# Editing a nanobody against an Enterobacteriaceae acetyltransferase

The target is an acetyltransferase from Enterobacteriaceae, or possibly one domain of it: MRVAVINAQPVGFISRIEHYIDMLFVDPEYTRRGVASALLIPLIKSESELTVDASITAKPFFERYGFQTVKQQRVECRGAWFTNFSMRYKPQH

The starting nanobody, numbered sequentially rather than by an antibody scheme: QLQLVESGGGLVQAGGSMRLSCAASRNLDFIYLGWHRQAPGKQRELVAKIILDLPYYADSVKGRFTISRDNTKNTVYLQMNSLKVEDTAVYYCAAVDSSTLQLYWGQGTQVTVSS

Predicted starting complex, target first:
């Protein structure tokens, strides 16, 4: 797990299980400040493959960093259905 | 529908202590828990937060306030010690559910510190 910090304040984190990105979280008060990018880029540089299940709103972010959709799926969470996207990153030479 | 309900506010003398509670209406896995406050005529400011298990405190309350949670009761607490008149504000609970990443706010509870 990696934690993003601004002026000693934790503002987000990224966690993974092997090559799967388990969670990417940014503090609501720190959105649109490059925190998500700062958390993801080191993993992209160090890994041969990464996967994630992205929401509709997060999908464009992962696409900008070279993730491609493998499948679209619907998931149930606490009584509601959401669409998410299984996505994969493969490094380029 | 998720609701956050604050309780425990009221009137307290300066130097005193008070504990605020924030109960969630259903069992959720919170990735973010926070306490914010808004004094009359001022903007809402962060008091304390927990991201996962990492607590953080604003400088103005560090050493006096403690944020904690009880997952068995779906409740987050703010223990406030050595209270000052400047701590007078409406205190709001905030939470983010890990599965939807939606931000929820409570309705607030008034804390008044008299000299």
């Amino acid at each position: 797990m990696r934690v993003a910090v601004i002026n000693a304040q934790p503002v987000g984190f990224i966690s993974r299980i092997e090559h799967y990105i388990d969670m990417l979280f940014v503090d609501p008060e720190y959105t649109r400040r490059g925190v998500a990018s700062a958390l993801l880029i080191p993993l992209i540089k160090s890994e041969s493959e990464l996967t994630v299940d992205a929401s509709i709103t997060a999908k464009p972010f992962f696409e900008r960093y070279g993730f491609q959709t493998v499948k679209q799926q619907r998931v149930e969470c606490r009584g509601a259905w959401f669409t998410n996207f299984s996505m994969r990153y493969k490094p380029q030479h | 529908q998720l609701q956050l309900v604050e309780s425990g506010g009221g009137l307290v003398q300066a130097g005193g202590s008070m504990r605020l509670s924030c109960a969630a209406s259903r069992n959720l896995d919170f990735i973010y828990l926070g306490w914010h406050r808004q004094a009359p005529g001022k903007q809402r400011e962060l008091v304390a937060k927990i991201i996962l298990d990492l607590p953080y405190y604003a400088d103005s309350v560090k050493g006096r306030f403690t944020i904690s949670r009880d997952n068995t009761k779906n409740t987050v607490y703010l223990q406030m010690n050595s209270l000052k008149v400047e701590d007078t504000a409406v205190y709001y609970c905030a939470a983010v559910d890990s599965s939807t990443l939606q931000l929820y706010w409570g309705q607030g509870t008034q804390v008044t510190v008299s000299s």

Every structure and change in binding described here is a computer prediction, not a measurement.

## The binder's loops around target Phe25 and Arg78

What do I31L and S99L do to the starting design, our initial template? Predicted affinity falls. In the template, binder Ile31 rests on target Phe25, while binder Ser99 grazes target Cys77 and Arg78. The candidate cannot be placed reliably, so its contacts offer no explanation.

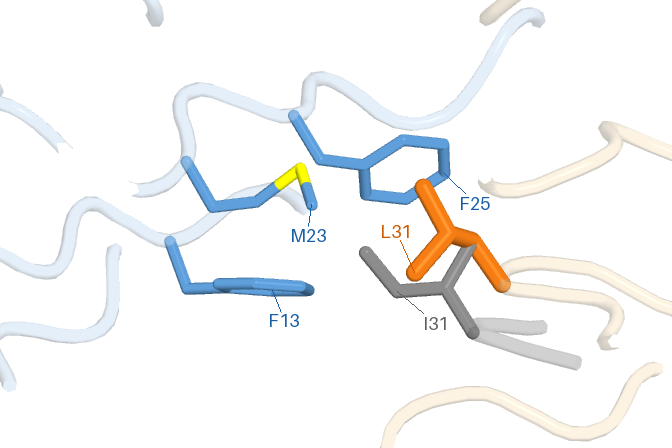
I31L near target Phe13, Met23 and Phe25, with the old side chain gray, the new one orange and target residues blue. These views use one predicted model apiece and draw its polar contacts as dashes; the discussion ignores those that don't recur across predictions.

How does L28W fare together with K49F? The candidate ranks far lower, and its binding geometry is uncertain. Binder Leu28 originally lies against target Arg78. Binder Lys49 forms a salt bridge with target Asp27 and hydrogen bonds to Gln9 and the backbone of Pro10. Phenylalanine can supply none of those polar interactions, a plausible cause, though neither edit is isolated.

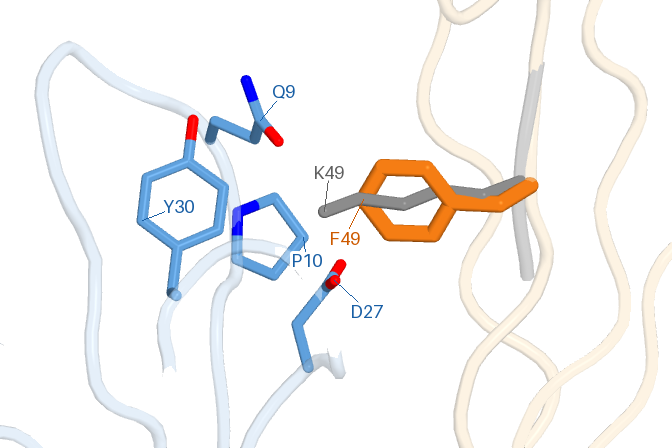
K49F, laid onto the earlier design's pose, with target Gln9, Pro10, Asp27 and Tyr30.

What about L28D with T100F? This is expected to be a much weaker binder. The edits alter the residues touching target Arg78 and Phe82, respectively. Aspartate could in principle pair with arginine, but no dependable structure emerges to support that idea.

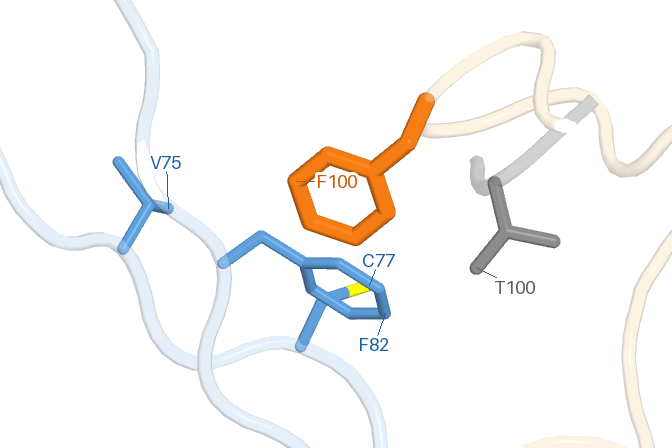
T100F beside target Val75, Cys77 and Phe82.

What does L28S do alone? It is predicted to be harmful. Serine only brushes target Arg78, and binder Ile51 loses contact with target Val11 and Phe13. Gains elsewhere, including a hydrogen bond from binder His36 to target Glu29, do not compensate. Position 28 may need more nonpolar surface than serine offers.

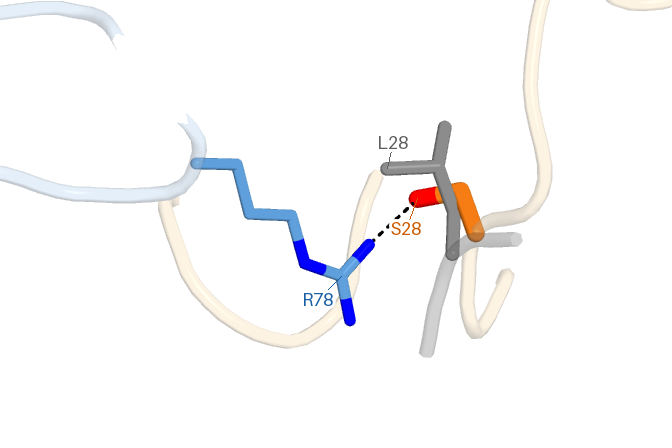
L28S beside target Arg78.

Where do D29L and Y32D leave the design? Predicted affinity falls sharply, and the complex has no clear arrangement. In the template, binder Asp29 skims target Arg78, and binder Tyr32 leans on target Phe25. Removing an acid near arginine or a ring beside phenylalanine could each be costly.

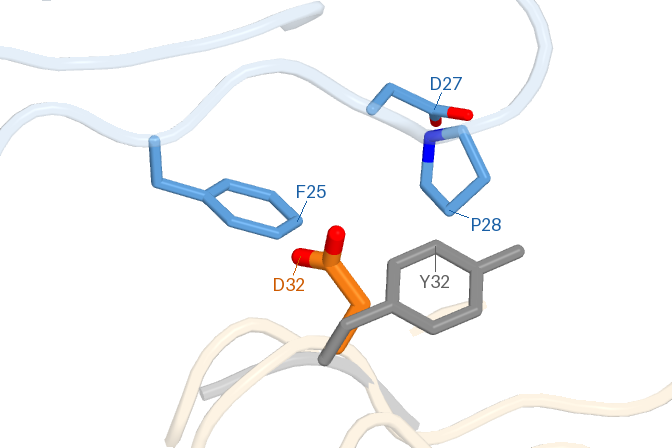
Y32D, laid onto the earlier design's pose, with target Phe25, Asp27 and Pro28.

How do L28E and I31F compare with the template? They are computed to be strongly unfavorable. Glutamate replaces the leucine on target Arg78, and a bulky ring replaces the isoleucine on target Phe25. Lost packing or crowding is conceivable, but the modelled complex is too uncertain to say.

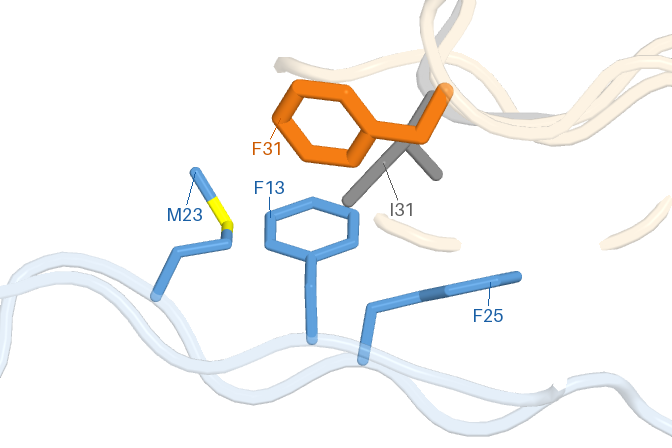
I31F among target Phe13, Met23 and Phe25.

What happens with T100F by itself? The candidate ranks lower. Binder Thr100 sits against target Phe82, but its replacement yields no trustworthy structure showing the rings together. The drop is smaller than with L28D included, suggesting that the aspartate adds a cost of its own.

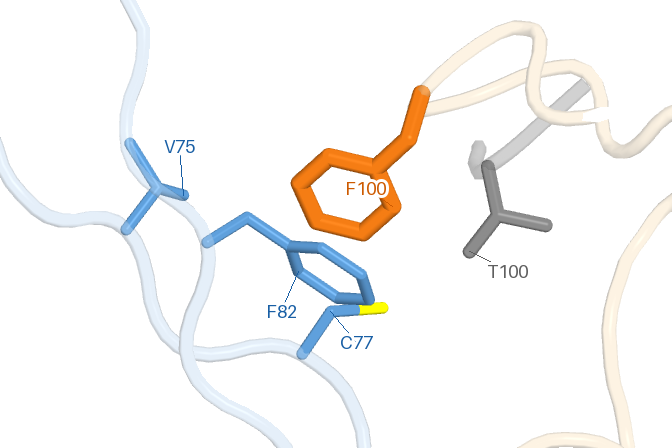
T100F with target Val75, Cys77 and Phe82.

Which way does I31V move predicted affinity? It rises, and this candidate becomes the template. Binder Val31 keeps target Phe25 and also meets Phe13, although binder Arg26 now approaches the like charge of target Arg78. Valine retains isoleucine's branching near the backbone with one carbon fewer, and may fit these rings more comfortably.

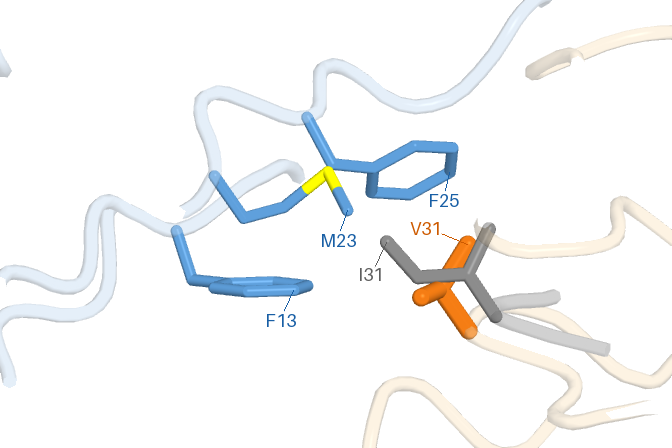
I31V among target Phe13, Met23 and Phe25.

## The target's N-terminal strands

What follows from V31L with L54R? The pair is predicted to be very harmful and leaves the binder's placement unresolved. In the template, binder Val31 touches target Phe13 and Phe25, and binder Leu54 touches target Val3 and Pro10. Leucine may fit poorly at 31, or arginine's charge may not suit the nonpolar patch.

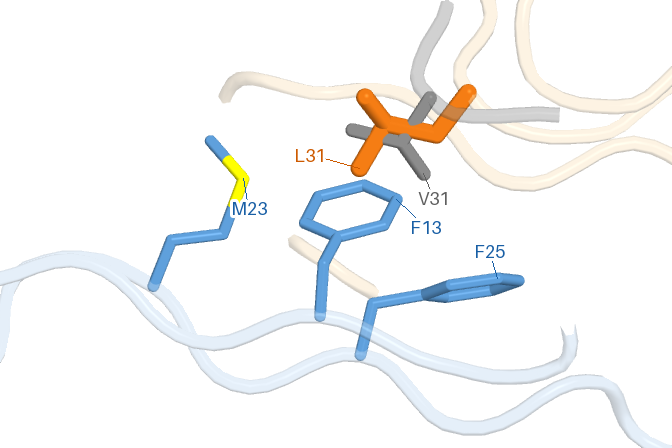
V31L near target Phe13, Met23 and Phe25.

What is the effect of Y56A? A weaker binder is expected. Binder Tyr56 covers target Gln9 and Pro10, whereas alanine reaches only Gln9. Binder Ile51 also exchanges target Val11 for Asp27. Aromatic rings pack well against proline, so losing that pairing probably matters.

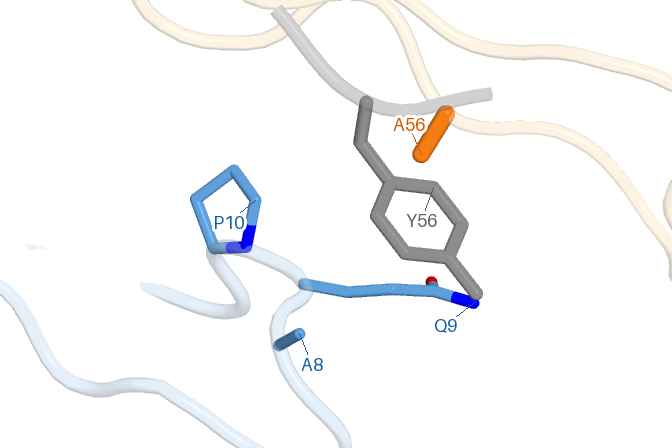
Y56A beside target Ala8, Gln9 and Pro10.

How does L52Y fare? It ranks higher and is carried forward. Both the old and new side chains lie against target Met1 and Phe13, so the contacts alone do not explain the gain. A flat aromatic ring may simply suit methionine and phenylalanine better.

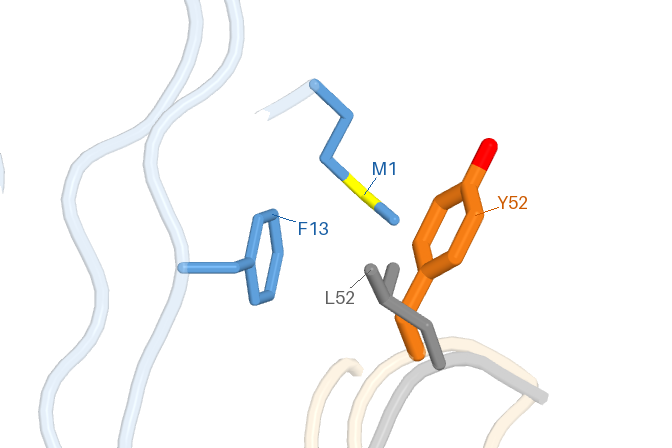
L52Y with target Met1 and Phe13.

## CDR3 at target Cys77 and Phe82

What do S99Y and T100Q do together? They are computed to be favorable, and both join the template. Binder position 99 trades the hydrogen bond its serine now makes to target Arg78 for tyrosine packing against Cys77 and Phe82. Binder Thr100 only grazes target Cys77 at this stage, whereas Gln100 lies along target Phe82 and hydrogen bonds to the Thr83 backbone. Binder Val96 also gains contact with target Pro28. Ring surface and glutamine's polar reach could both help, but their shares cannot be separated.

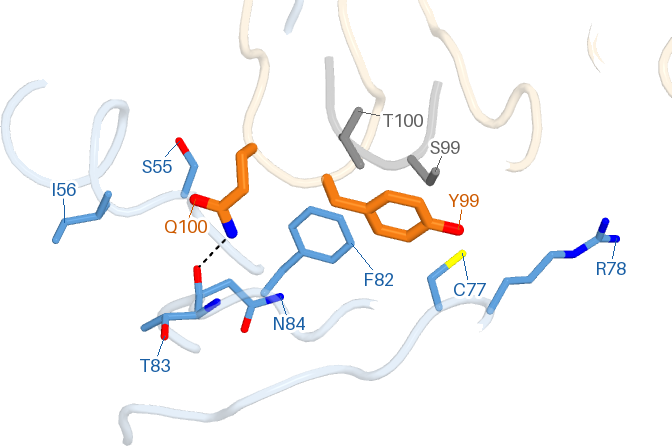
S99Y and T100Q with target Ser55, Ile56, Cys77, Arg78, Phe82, Thr83 and Asn84.

## The target stretch from Phe25 to Glu29

What comes of Y32R? Predicted affinity falls. Arginine keeps the contact with target Phe25 and adds salt bridges to Asp27 and Glu29, but binder Gln100 loses its bond to target Thr83. Charged groups must shed water to pair, so the bridges may not repay the loss of the aromatic ring.

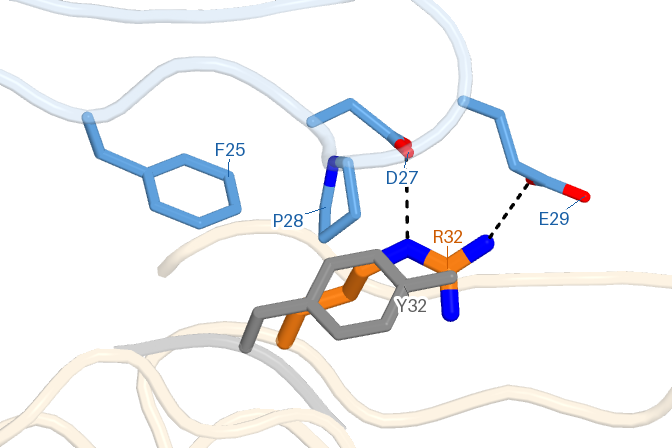
Y32R near target Phe25, Asp27, Pro28 and Glu29.

Where does L103W rank? It comes out far lower than the template. Tryptophan touches target Pro28 just as leucine does, but the bond from binder Gln100 to target Thr83 again disappears. The larger side chain may displace CDR3, though the contacts do not fully explain so large a drop.

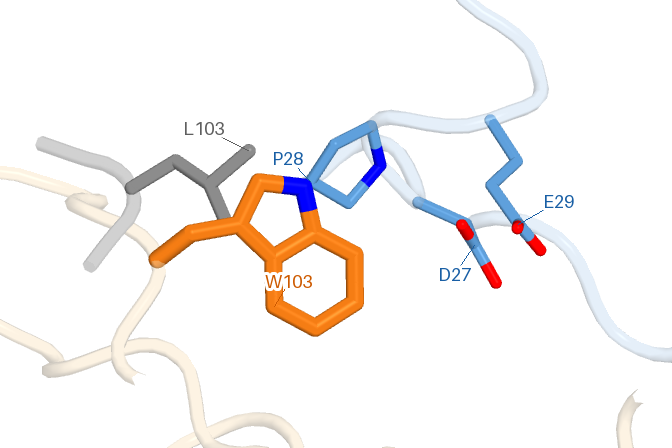
L103W beside target Asp27, Pro28 and Glu29.

## CDR2 at target Gln9 and Pro10

How does the design respond to K49R with Y56H? It is expected to be a much weaker binder, and no reliable complex emerges. Binder Lys49 and Tyr56 both engage target Gln9 and Pro10, and the lysine also pairs with target Asp27. Keeping a positive charge and a ring is not enough here; exact shape may matter at either position.

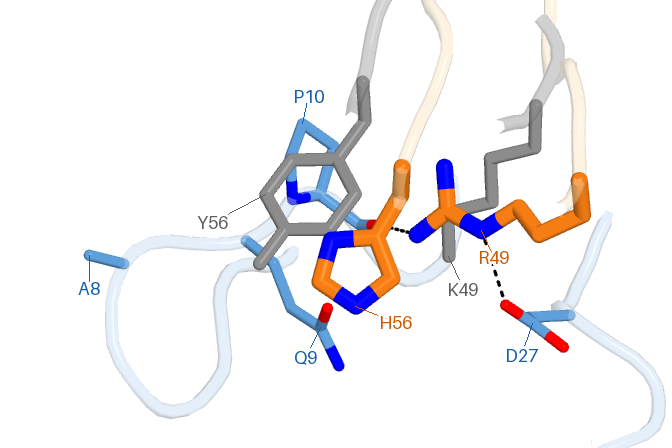
K49R and Y56H with target Ala8, Gln9, Pro10 and Asp27.

## CDR1 near target Ala80

What do R26L and L28W bring? The pair is predicted to be helpful and is kept. In the template, binder Arg26 skims target Ala80, and binder Leu28 no longer has a consistent partner. Afterward, binder Leu26 makes no lasting contact, while Trp28 settles against target Ala80 and Phe82. The added packing may help, as may removing a positive charge near target Arg78. The result also suggests that K49F drives the earlier loss alongside L28W, although the templates differ.

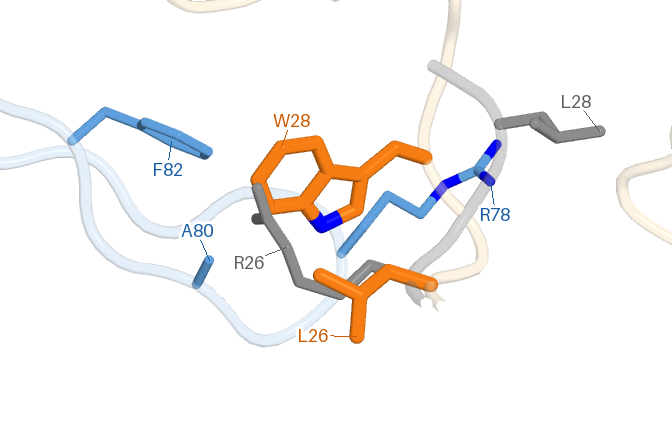
L28W and R26L near target Arg78, Ala80 and Phe82.

## The whole interface

The best design carries R26L, L28W, I31V, L52Y, S99Y and T100Q, ranks far higher than the start, and has a confidently predicted interface: QLQLVESGGGLVQAGGSMRLSCAASLNWDFVYLGWHRQAPGKQRELVAKIIYDLPYYADSVKGRFTISRDNTKNTVYLQMNSLKVEDTAVYYCAAVDSYQLQLYWGQGTQVTVSS

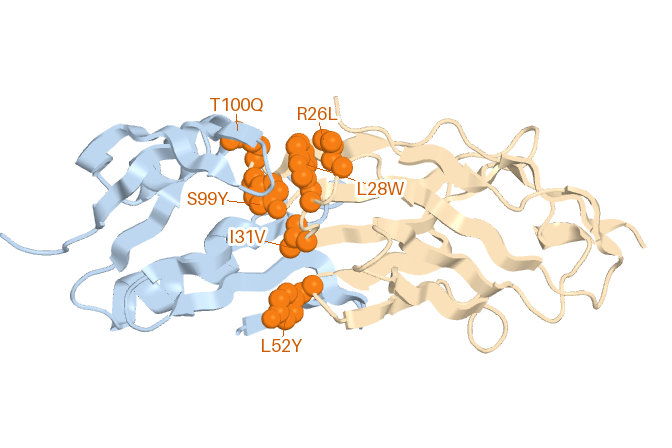
The final complex, with the target pale blue, the binder pale orange and side chains that differ from the start as orange spheres.

The predictions favor closely fitted packing over the target's nonpolar patches. Around target Phe13 and Phe25, that means a small branched Val31, aliphatic Ile51 and Val96, and aromatic Tyr32 and Tyr52 on the binder. Around target Phe82, they favor binder Trp28 and Tyr99 together with a Gln100 that reaches the target backbone.

The favored polar contacts come from binder Lys49, at target Gln9, Pro10 and Asp27, and from binder Asn27 and Asp29, at target Arg78. Binder Tyr56, Leu54 and Leu103 cover target Pro10, Val3 and Pro28, respectively.

The predictions disfavor serine at binder position 28, arginine at 32, alanine at 56, phenylalanine at 100 and especially tryptophan at 103. Paired edits also caution, less conclusively, against replacing Lys49, placing acids at 28 or 32, or using leucine or phenylalanine at 31. In these models, extra bulk or complementary charge is no substitute for a side chain that fits its site.